Designing a nanobody against a phage tail assembly protein

The starting design is a 122-residue nanobody that rests all three of its CDR loops against helices and loops of its target, a phage tail assembly protein.

Target sequence: MSQTQSDTFKLSYPFTTAAGTRVEQVELKRLTVKDLKQVRKISKDPADWDEPLIARSTGILPEDLDNMDLTDYMELQKRFQQVTGLGKSDENADAGAGAAGEVV

Starting nanobody: QVQLQESGGGLVQAGGSLRLSCAASGNLSGIFFMGWYRQAPGKERELVAGIVLGVLIDYADSVKGRFTISRDNAKNTVYLQMNSLKPEDTAVYYCAVLRFNSDSGKLFKPYWGQGTQVTVSS

Here is the predicted structure of the unmutated complex.
Amino acid sequence: MSQTQSDTFKLSYPFTTAAGTRVEQVELKRLTVKDLKQVRKISKDPADWDEPLIARSTGILPEDLDNMDLTDYMELQKRFQQVTGLGKSDENADAGAGAAGEVV
Amino acid sequence: QVQLQESGGGLVQAGGSLRLSCAASGNLSGIFFMGWYRQAPGKERELVAGIVLGVLIDYADSVKGRFTISRDNAKNTVYLQMNSLKPEDTAVYYCAVLRFNSDSGKLFKPYWGQGTQVTVSS
Repeated sequence: MSQTQSDTFKLSYPFTTAAGTRVEQVELKRLTVKDLKQVRKISKDPADWDEPLIARSTGILPEDLDNMDLTDYMELQKRFQQVTGLGKSDENADAGAGAAGEVV
Repeated sequence: QVQLQESGGGLVQAGGSLRLSCAASGNLSGIFFMGWYRQAPGKERELVAGIVLGVLIDYADSVKGRFTISRDNAKNTVYLQMNSLKPEDTAVYYCAVLRFNSDSGKLFKPYWGQGTQVTVSS
């Protein structure tokens, strides 16, 4: 098991973006805290951050992600979690600055 | 499954304080967000305060400077200290957890507590 397995994910059902680009595979990138802050500017409700976060990781516009085959999108979500490490918790949840109950 | 137990609500005079607690249990793997929403009569549920991945703390504009969120990771408990309460803060307050859920076609699955009533009288 590699930690950066699947920088590139080949689609089972390639598609064409609105701009006319053919998408046959997707490269995923790790995100930074800046990416989280940018997504927060788009929506204040974290429940809606999933597509914007994936869009930033893949460089694919949200509108174009909406045209991806559902099974490919579900695999993309799985690989997104693997590449970015977001929400991994097989150890304690990543606590960052707030781990000891300290906040603000 | 995630189970959330809120406590600490009640009736308080304007200008007063309350502290809410939310204890999480069950499958706590993959937590992206843990925090508080509220819903006043006739209004939609809105974010009050939350902690994303332990690194980003967010507050609704209406509560900044008055409310403070904190977390005890050892107890999987999140707290909301509510100071300088106003009648506009009257609502049912819900603890919420968002977990990664790669099996459903939606990245995050929300879990909600039962809610605790906060009533601020003038």

Numbering runs sequentially along each chain and follows no antibody scheme. All structures and binding outcomes here are computational estimates, and none has been measured.

Binder F32 in CDR1, V52 in CDR2 and F108 in CDR3 gather around target W49. Nearby, binder F33, L98 and framework Y37 meet the target loop from D45 to A47. CDR2 also reaches target L36 and R40, while CDR3 extends to target D50, Q77, Q81 and L86. Each design is compared with the baseline, the best design so far, beginning with this one. Substitutions carry forward only when a design becomes the baseline.

The first design combines S29T, I57L and F108Y. Binder S29 in CDR1 grazes target G87 and S89, I57 in CDR2 lies against target V103 and V104, and F108 contacts target W49, D50 and L53. The combination is predicted to weaken binding greatly, and no reliable pose emerges. The added hydroxyl may suit the largely nonpolar site of F108 poorly, but its effect cannot be separated from the others.

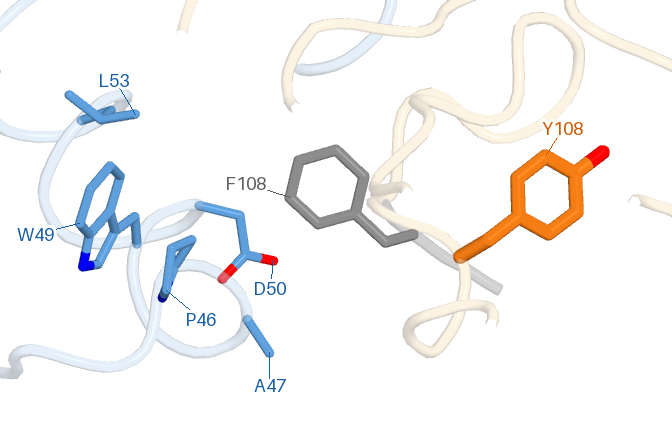
F108Y beside target W49, D50 and L53, with the old side chain gray, the new one orange and target residues blue. In every panel, a dashed line is a polar contact in that particular model; some don't hold up in repeat predictions, and the text doesn't count them.

G30Y replaces a CDR1 glycine that only brushes target G87 and S89. Predicted binding weakens sharply. With no dependable pose, contacts offer no explanation; perhaps the loop, as it sits in this baseline, cannot readily accommodate a large ring.

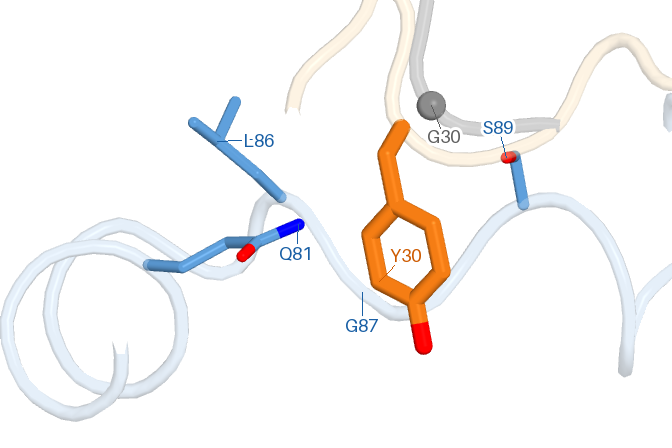
G30Y near target Q81, L86, G87 and S89.

G54V, L56V and Y59F all fall in CDR2. Only binder L56 has steady partners, target L36, K37 and R40. The design is predicted to weaken binding, and its position on the target is unresolved. Valine may be too short to reach that helix, although either accompanying substitution could disturb the loop.

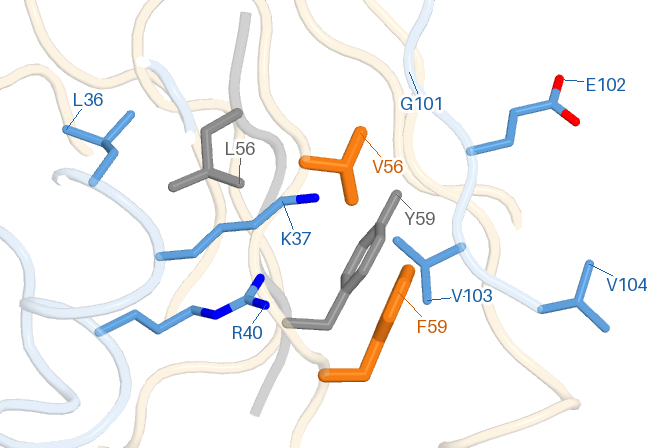
L56V and Y59F with target L36, K37, R40 and G101 to V104.

F100Y adds a hydroxyl to a CDR3 ring that rests on target Q81, L86 and G87. This is predicted to weaken binding severely, leaving the nanobody's placement uncertain. One possible reason is the cost of burying a polar group without a hydrogen-bond partner.

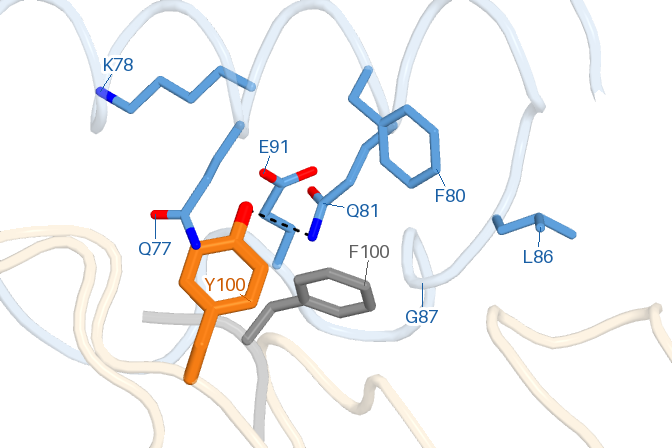
F100Y among target F80, Q81, L86 and G87.

F100L puts a smaller, branched side chain at the same site against target Q81, L86 and G87. Binding is again predicted to be much weaker, and the complex cannot be modelled with confidence. In this baseline, hydrophobic character alone seems unable to replace the flat ring.

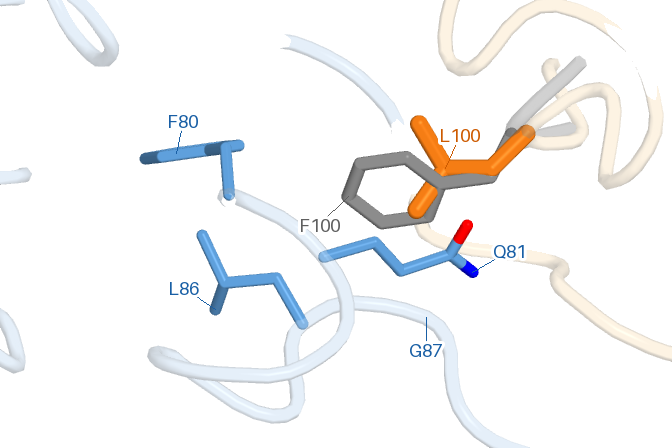
F100L laid onto the baseline pose, with target F80, Q81, L86 and G87.

The next design pairs F32M with V55R. Binder F32 touches target L36, W49 and L53, whereas V55 in CDR2 has no stable partner. The pair is predicted to weaken binding and yields no trustworthy pose. Flexible methionine may cover the hydrophobic patch less well than a ring, though the new charge could also matter.

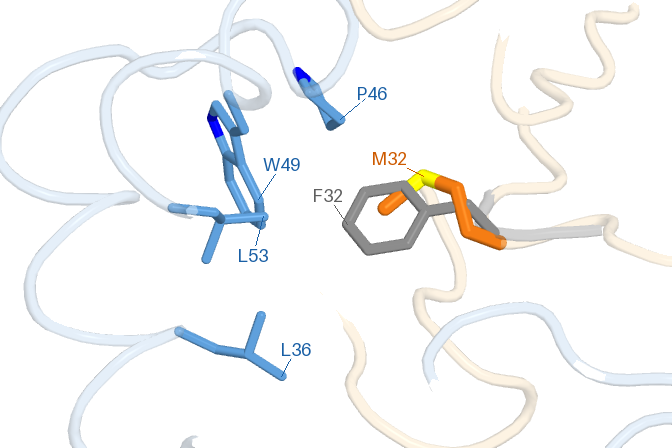
F32M laid onto the baseline pose, with target L36, P46, W49 and L53.

L98M changes the CDR3 leucine that sits against target P46 and A47. Predicted binding weakens, and the new contacts cannot be determined. Both residues are hydrophobic, so leucine's branched shape may be what suits this target loop.

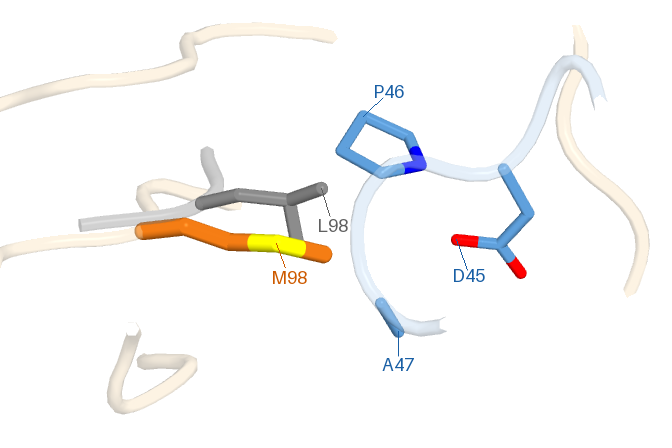
L98M beside target D45, P46 and A47.

G105R gives a long, charged side chain to a CDR3 glycine that makes a backbone hydrogen bond to target Q77. Binding is predicted to stay about the same. In a shifted pose, arginine reaches target L70, but the hydrogen bond disappears and binder I57 leaves target V103. The gain and losses may cancel, and the baseline stands.

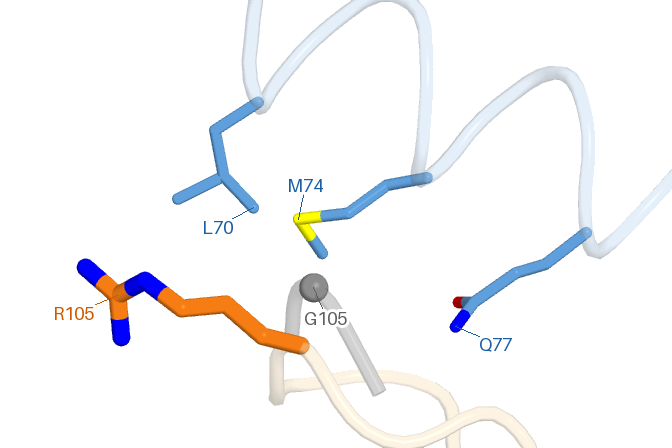
G105R with target L70, M74 and Q77.

D103S and G105V come next. Binder D103 in CDR3 only skims target M74, and G105 has its backbone bond to target Q77. Together they are predicted to strengthen binding, and this design becomes the baseline. Valine contacts target L70 while keeping the bond that arginine loses. As the pose adjusts, binder Y59 gains a backbone hydrogen bond to target R40 and binder L107 meets target Q81, though binder I57 leaves target V103. Since S103 still hardly touches the target, the compact, nonpolar valine is a plausible contributor, but it is not tested alone.

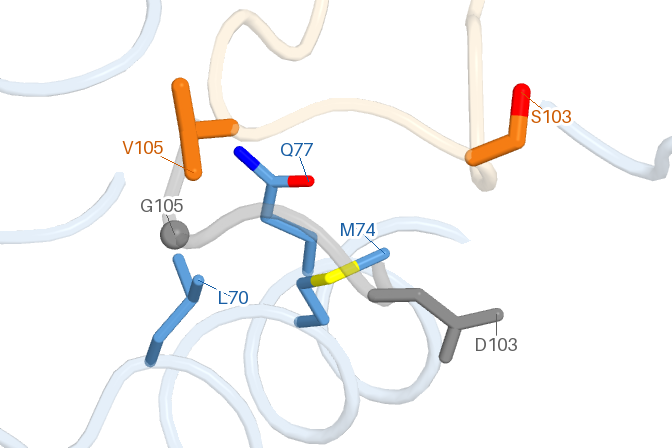
G105V and D103S with target L70, M74 and Q77.

D58L replaces a CDR2 aspartate that lies against target R40 and forms a salt bridge with it. The substitution is predicted to strengthen binding and joins the baseline. Leucine keeps contact with target R40 and adds target P46 and W49. The nanobody resettles, bringing binder L53 onto target L36 and binder L56 onto target W49, while binder Y59 loses its bond to target R40. An exposed salt bridge often contributes little because water competes for both charges, so covering the nonpolar proline and tryptophan is probably worth more here.

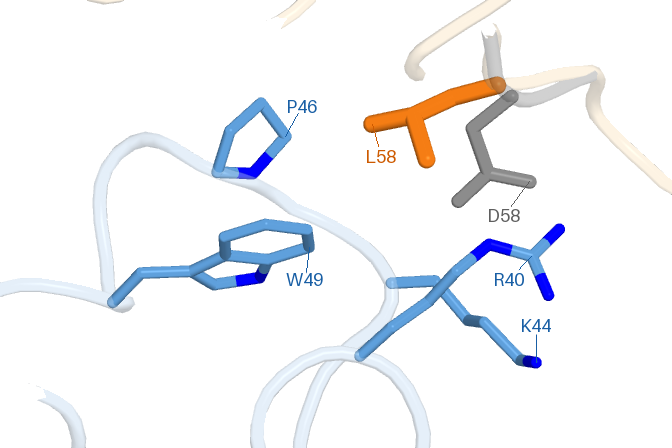
D58L with target R40, K44, P46 and W49, the old binder laid onto the new pose.

L53F and F108L add a ring in CDR2 and remove one in CDR3. Binder L53 touches target L36 and L86, and F108 now touches target W49 and D50. The exchange is predicted to weaken binding. F53 finds no new partners, while L108 keeps target D50 but loses W49. The pose moves, and several other CDR3 contacts form or break. Loss of aromatic packing on the tryptophan is a likely cost, although the two substitutions are not separated.

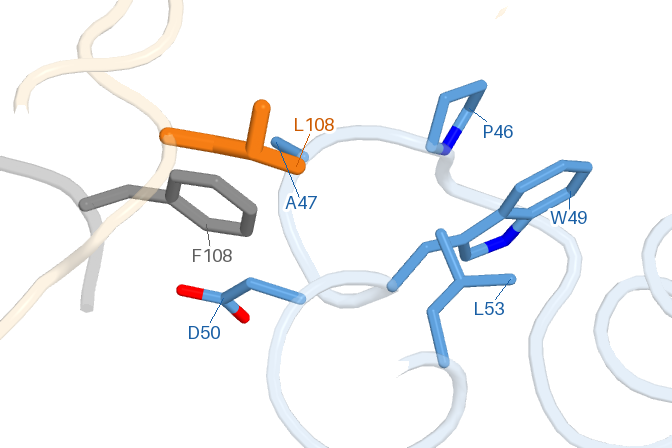
F108L near target W49, D50 and L53.

Another design carries S29Q, F32I and L56F. Binder S29 grazes target S89, F32 rests on target W49 and L53, and L56 on target L36 and W49. Weaker binding is predicted. In the altered pose, Q29 merely brushes target D90, I32 touches target L86 in place of the old partners, and F56 meets target V33, L36 and V104. Both of these last positions let go of target W49, which may outweigh the new contacts.

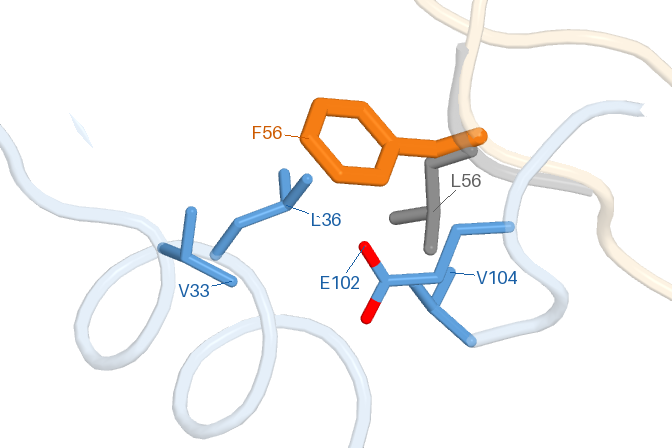
L56F with target V33, L36, E102 and V104, the old binder laid onto the new pose.

L56F is then combined with N101T and K106R in CDR3. Binder L56 contacts target L36 and W49, N101 has no lasting contact, and K106 forms a salt bridge with target D50. This set is predicted to strengthen binding, and all three substitutions enter the baseline. F56 spans target V33 and L36 on a helix and E102 and V104 in the C-terminal tail. T101 makes a backbone hydrogen bond to target Q81, and R106 keeps the salt bridge while bonding to the backbone of target A47.

The pose also shifts. Binder V55 and I57 pair backbone to backbone with target E102 and V104, much as neighbouring strands do, though binder L53 and L58 release target L36 and R40, respectively. The ring may help hold the tail against CDR2 while arginine's broad charged group serves two partners, but the gain belongs to the set. The result also suggests that L56F is not the main problem in the preceding design.

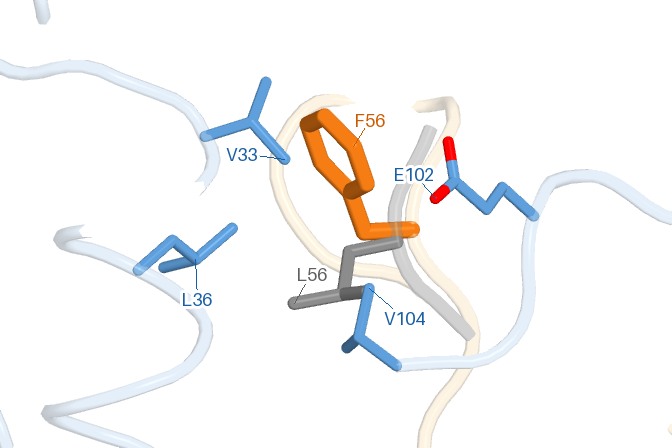
L56F among target V33, L36, E102 and V104, with the old binder superimposed on the new pose.

L53M, L98S and R106K follow. Binder L53 touches target L86, L98 covers target P46 and A47, and R106 bonds to target A47 and D50. A large weakening of binding is predicted, with no credible pose. Small, polar serine probably cannot replace leucine's packing, and lysine may give up the bond to target A47, but the share of each substitution is unknown.

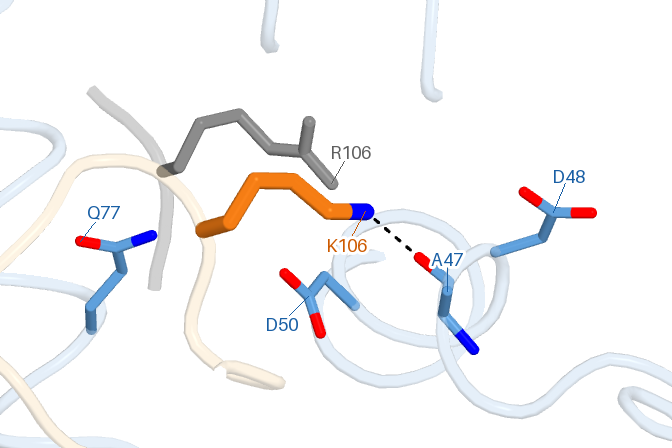
R106K near target A47, D48, D50 and Q77.

I31L and V105M alter a CDR1 residue with no steady partner and the valine that now touches target L70 and M74 and bonds to Q77. They are predicted to weaken binding. Local contacts do not explain this, since L31 stays free of the target and M105 keeps the same partners. The cause may lie in the shifted pose: binder R106 gains a salt bridge to target D48, but binder V55 and F56 lose their hold on the tail.

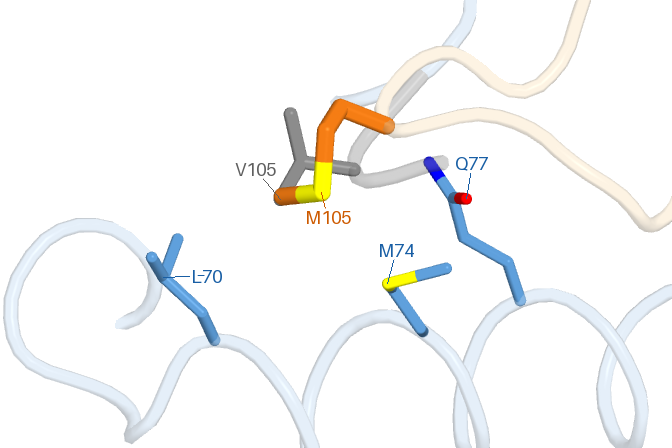
V105M with target L70, M74 and Q77.

G30Y now appears alongside I57L and F100A. Binder G30 brushes target G87 and S89, I57 runs along the target tail from G101 to V104, and F100 rests on target Q81, L86 and G87. Predicted binding is essentially unchanged, so the baseline is kept. Y30 lies against target G87 and K88, and both it and binder I31 form backbone bonds with G87. L57 preserves the tail pairing, while A100 loses the ring's packing and makes a backbone bond to target Q81. Earlier, G30Y and both replacements of F100 each greatly weaken predicted binding. Because the two positions adjoin the same target loop, alanine may make room for tyrosine, which in turn replaces lost contact. The baseline has also changed, so that coupling remains an inference.

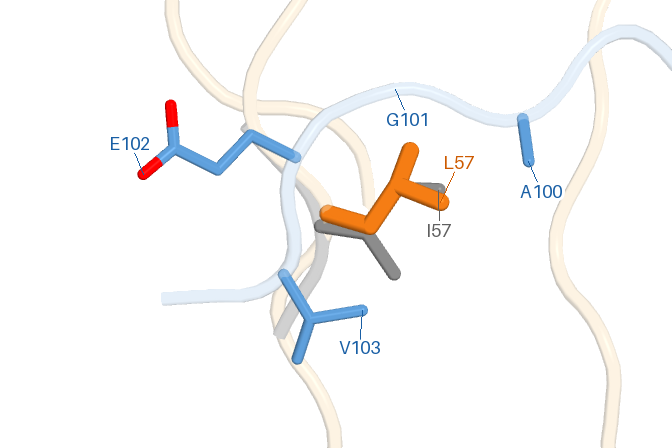
I57L alongside target A100, G101, E102 and V103.

S29G, L58K and S104R change one residue in each CDR. Binder L58 contacts target P46, W49 and V104, whereas S29 only skims target S89, and S104 target M74 and Q77. The design is predicted to weaken binding. G29 stays peripheral and R104 gains a backbone bond to target Q77, but K58 only grazes target R40, K44 and V104. Lysine gives up nonpolar packing and brings a positive charge near two others, a likely cost even though it is not tested alone.

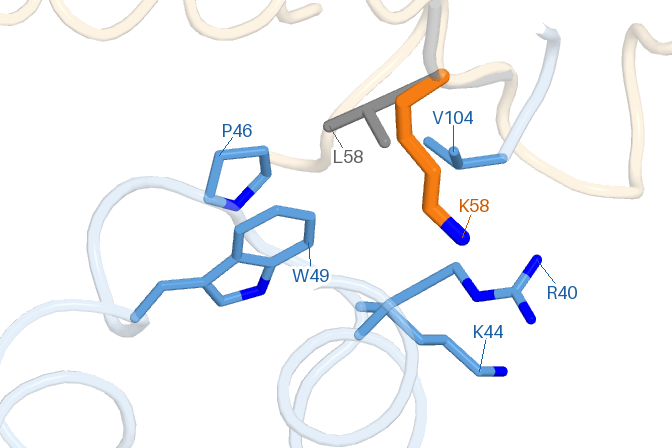
L58K with target R40, K44, P46, W49 and V104.

L98A trims the side chain lying on target P46 and A47 to a methyl group. This single substitution is predicted to weaken binding greatly. Alanine has no stable contact, and although binder F32 reaches target P46 in the shifted pose, binder V55 and F56 lose contacts with the tail. The leucine appears to help seat the whole nanobody.

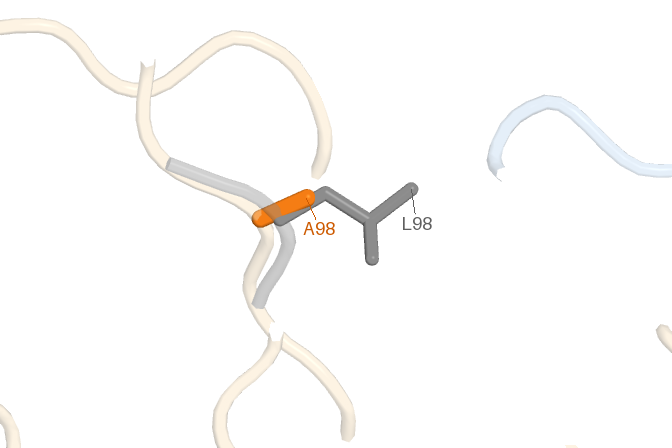
L98A with the old binder laid onto the new pose and no target residue close enough to be drawn.

G30R places arginine where glycine lightly touches target G87 and S89. Binding is predicted to hold level, and the baseline remains. Arginine rests on both residues and bonds to the backbone of target G87, while binder F56 loses target E102. The cost of ordering a flexible side chain against a loop may offset the added contacts.

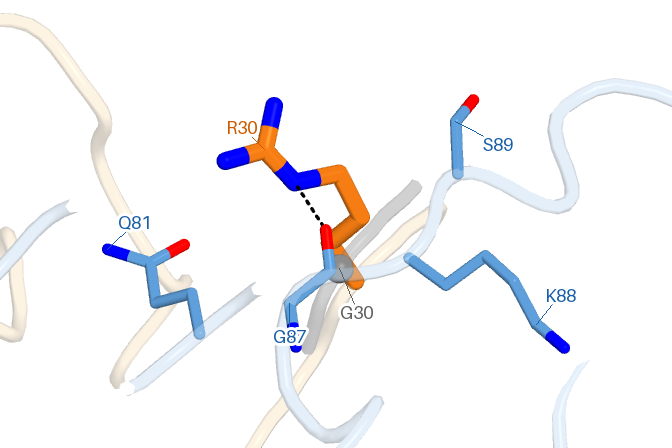
G30R near target Q81, G87, K88 and S89.

The best design overall carries L56F, D58L, N101T, D103S, G105V and K106R. It is predicted to bind far more strongly than the starting nanobody, and its interface is modelled with confidence.

Final nanobody: QVQLQESGGGLVQAGGSLRLSCAASGNLSGIFFMGWYRQAPGKERELVAGIVLGVFILYADSVKGRFTISRDNAKNTVYLQMNSLKPEDTAVYYCAVLRFTSSSVRLFKPYWGQGTQVTVSS

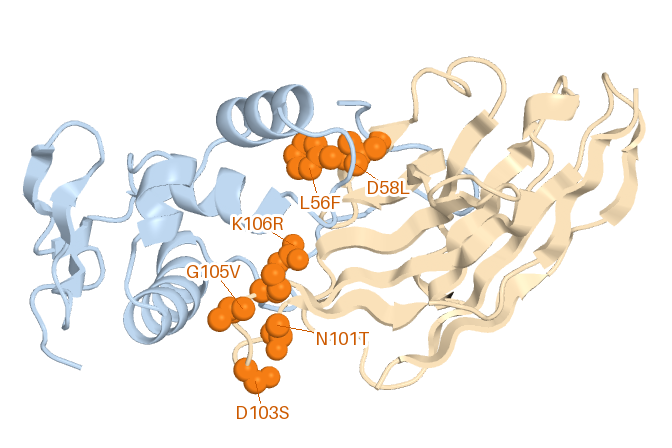
The final complex, with the target pale blue, the binder pale orange and the side chains that differ from the start as orange spheres.

The predictions favor a binder that covers target P46 and W49 with well-fitted nonpolar side chains: phenylalanine at binder positions 32, 33 and 108, and leucine at 58 and 98. Single substitutions give the clearest support to the two leucines. Around this core, they favor binder F100 against target Q81 and L86, L107 against target Q77 and F80, and polar links from binder Y37 to target D45 and from binder R106 to target A47 and D50. Evidence from combined substitutions also supports a compact hydrophobic residue at binder 105 facing target L70 and M74, and a ring at binder 56 with the neighbouring backbone paired to the target's tail.

The predictions argue against a charge at binder 58, a smaller or more flexible residue at 98, and changing F100 on its own. Every design that replaces F32 or F108 also has weaker predicted binding, though always with other substitutions present. Extra contacts at the rim, as at binder 30, bring no predicted gain, so the modelled priority is to keep the hydrophobic core intact and extend it.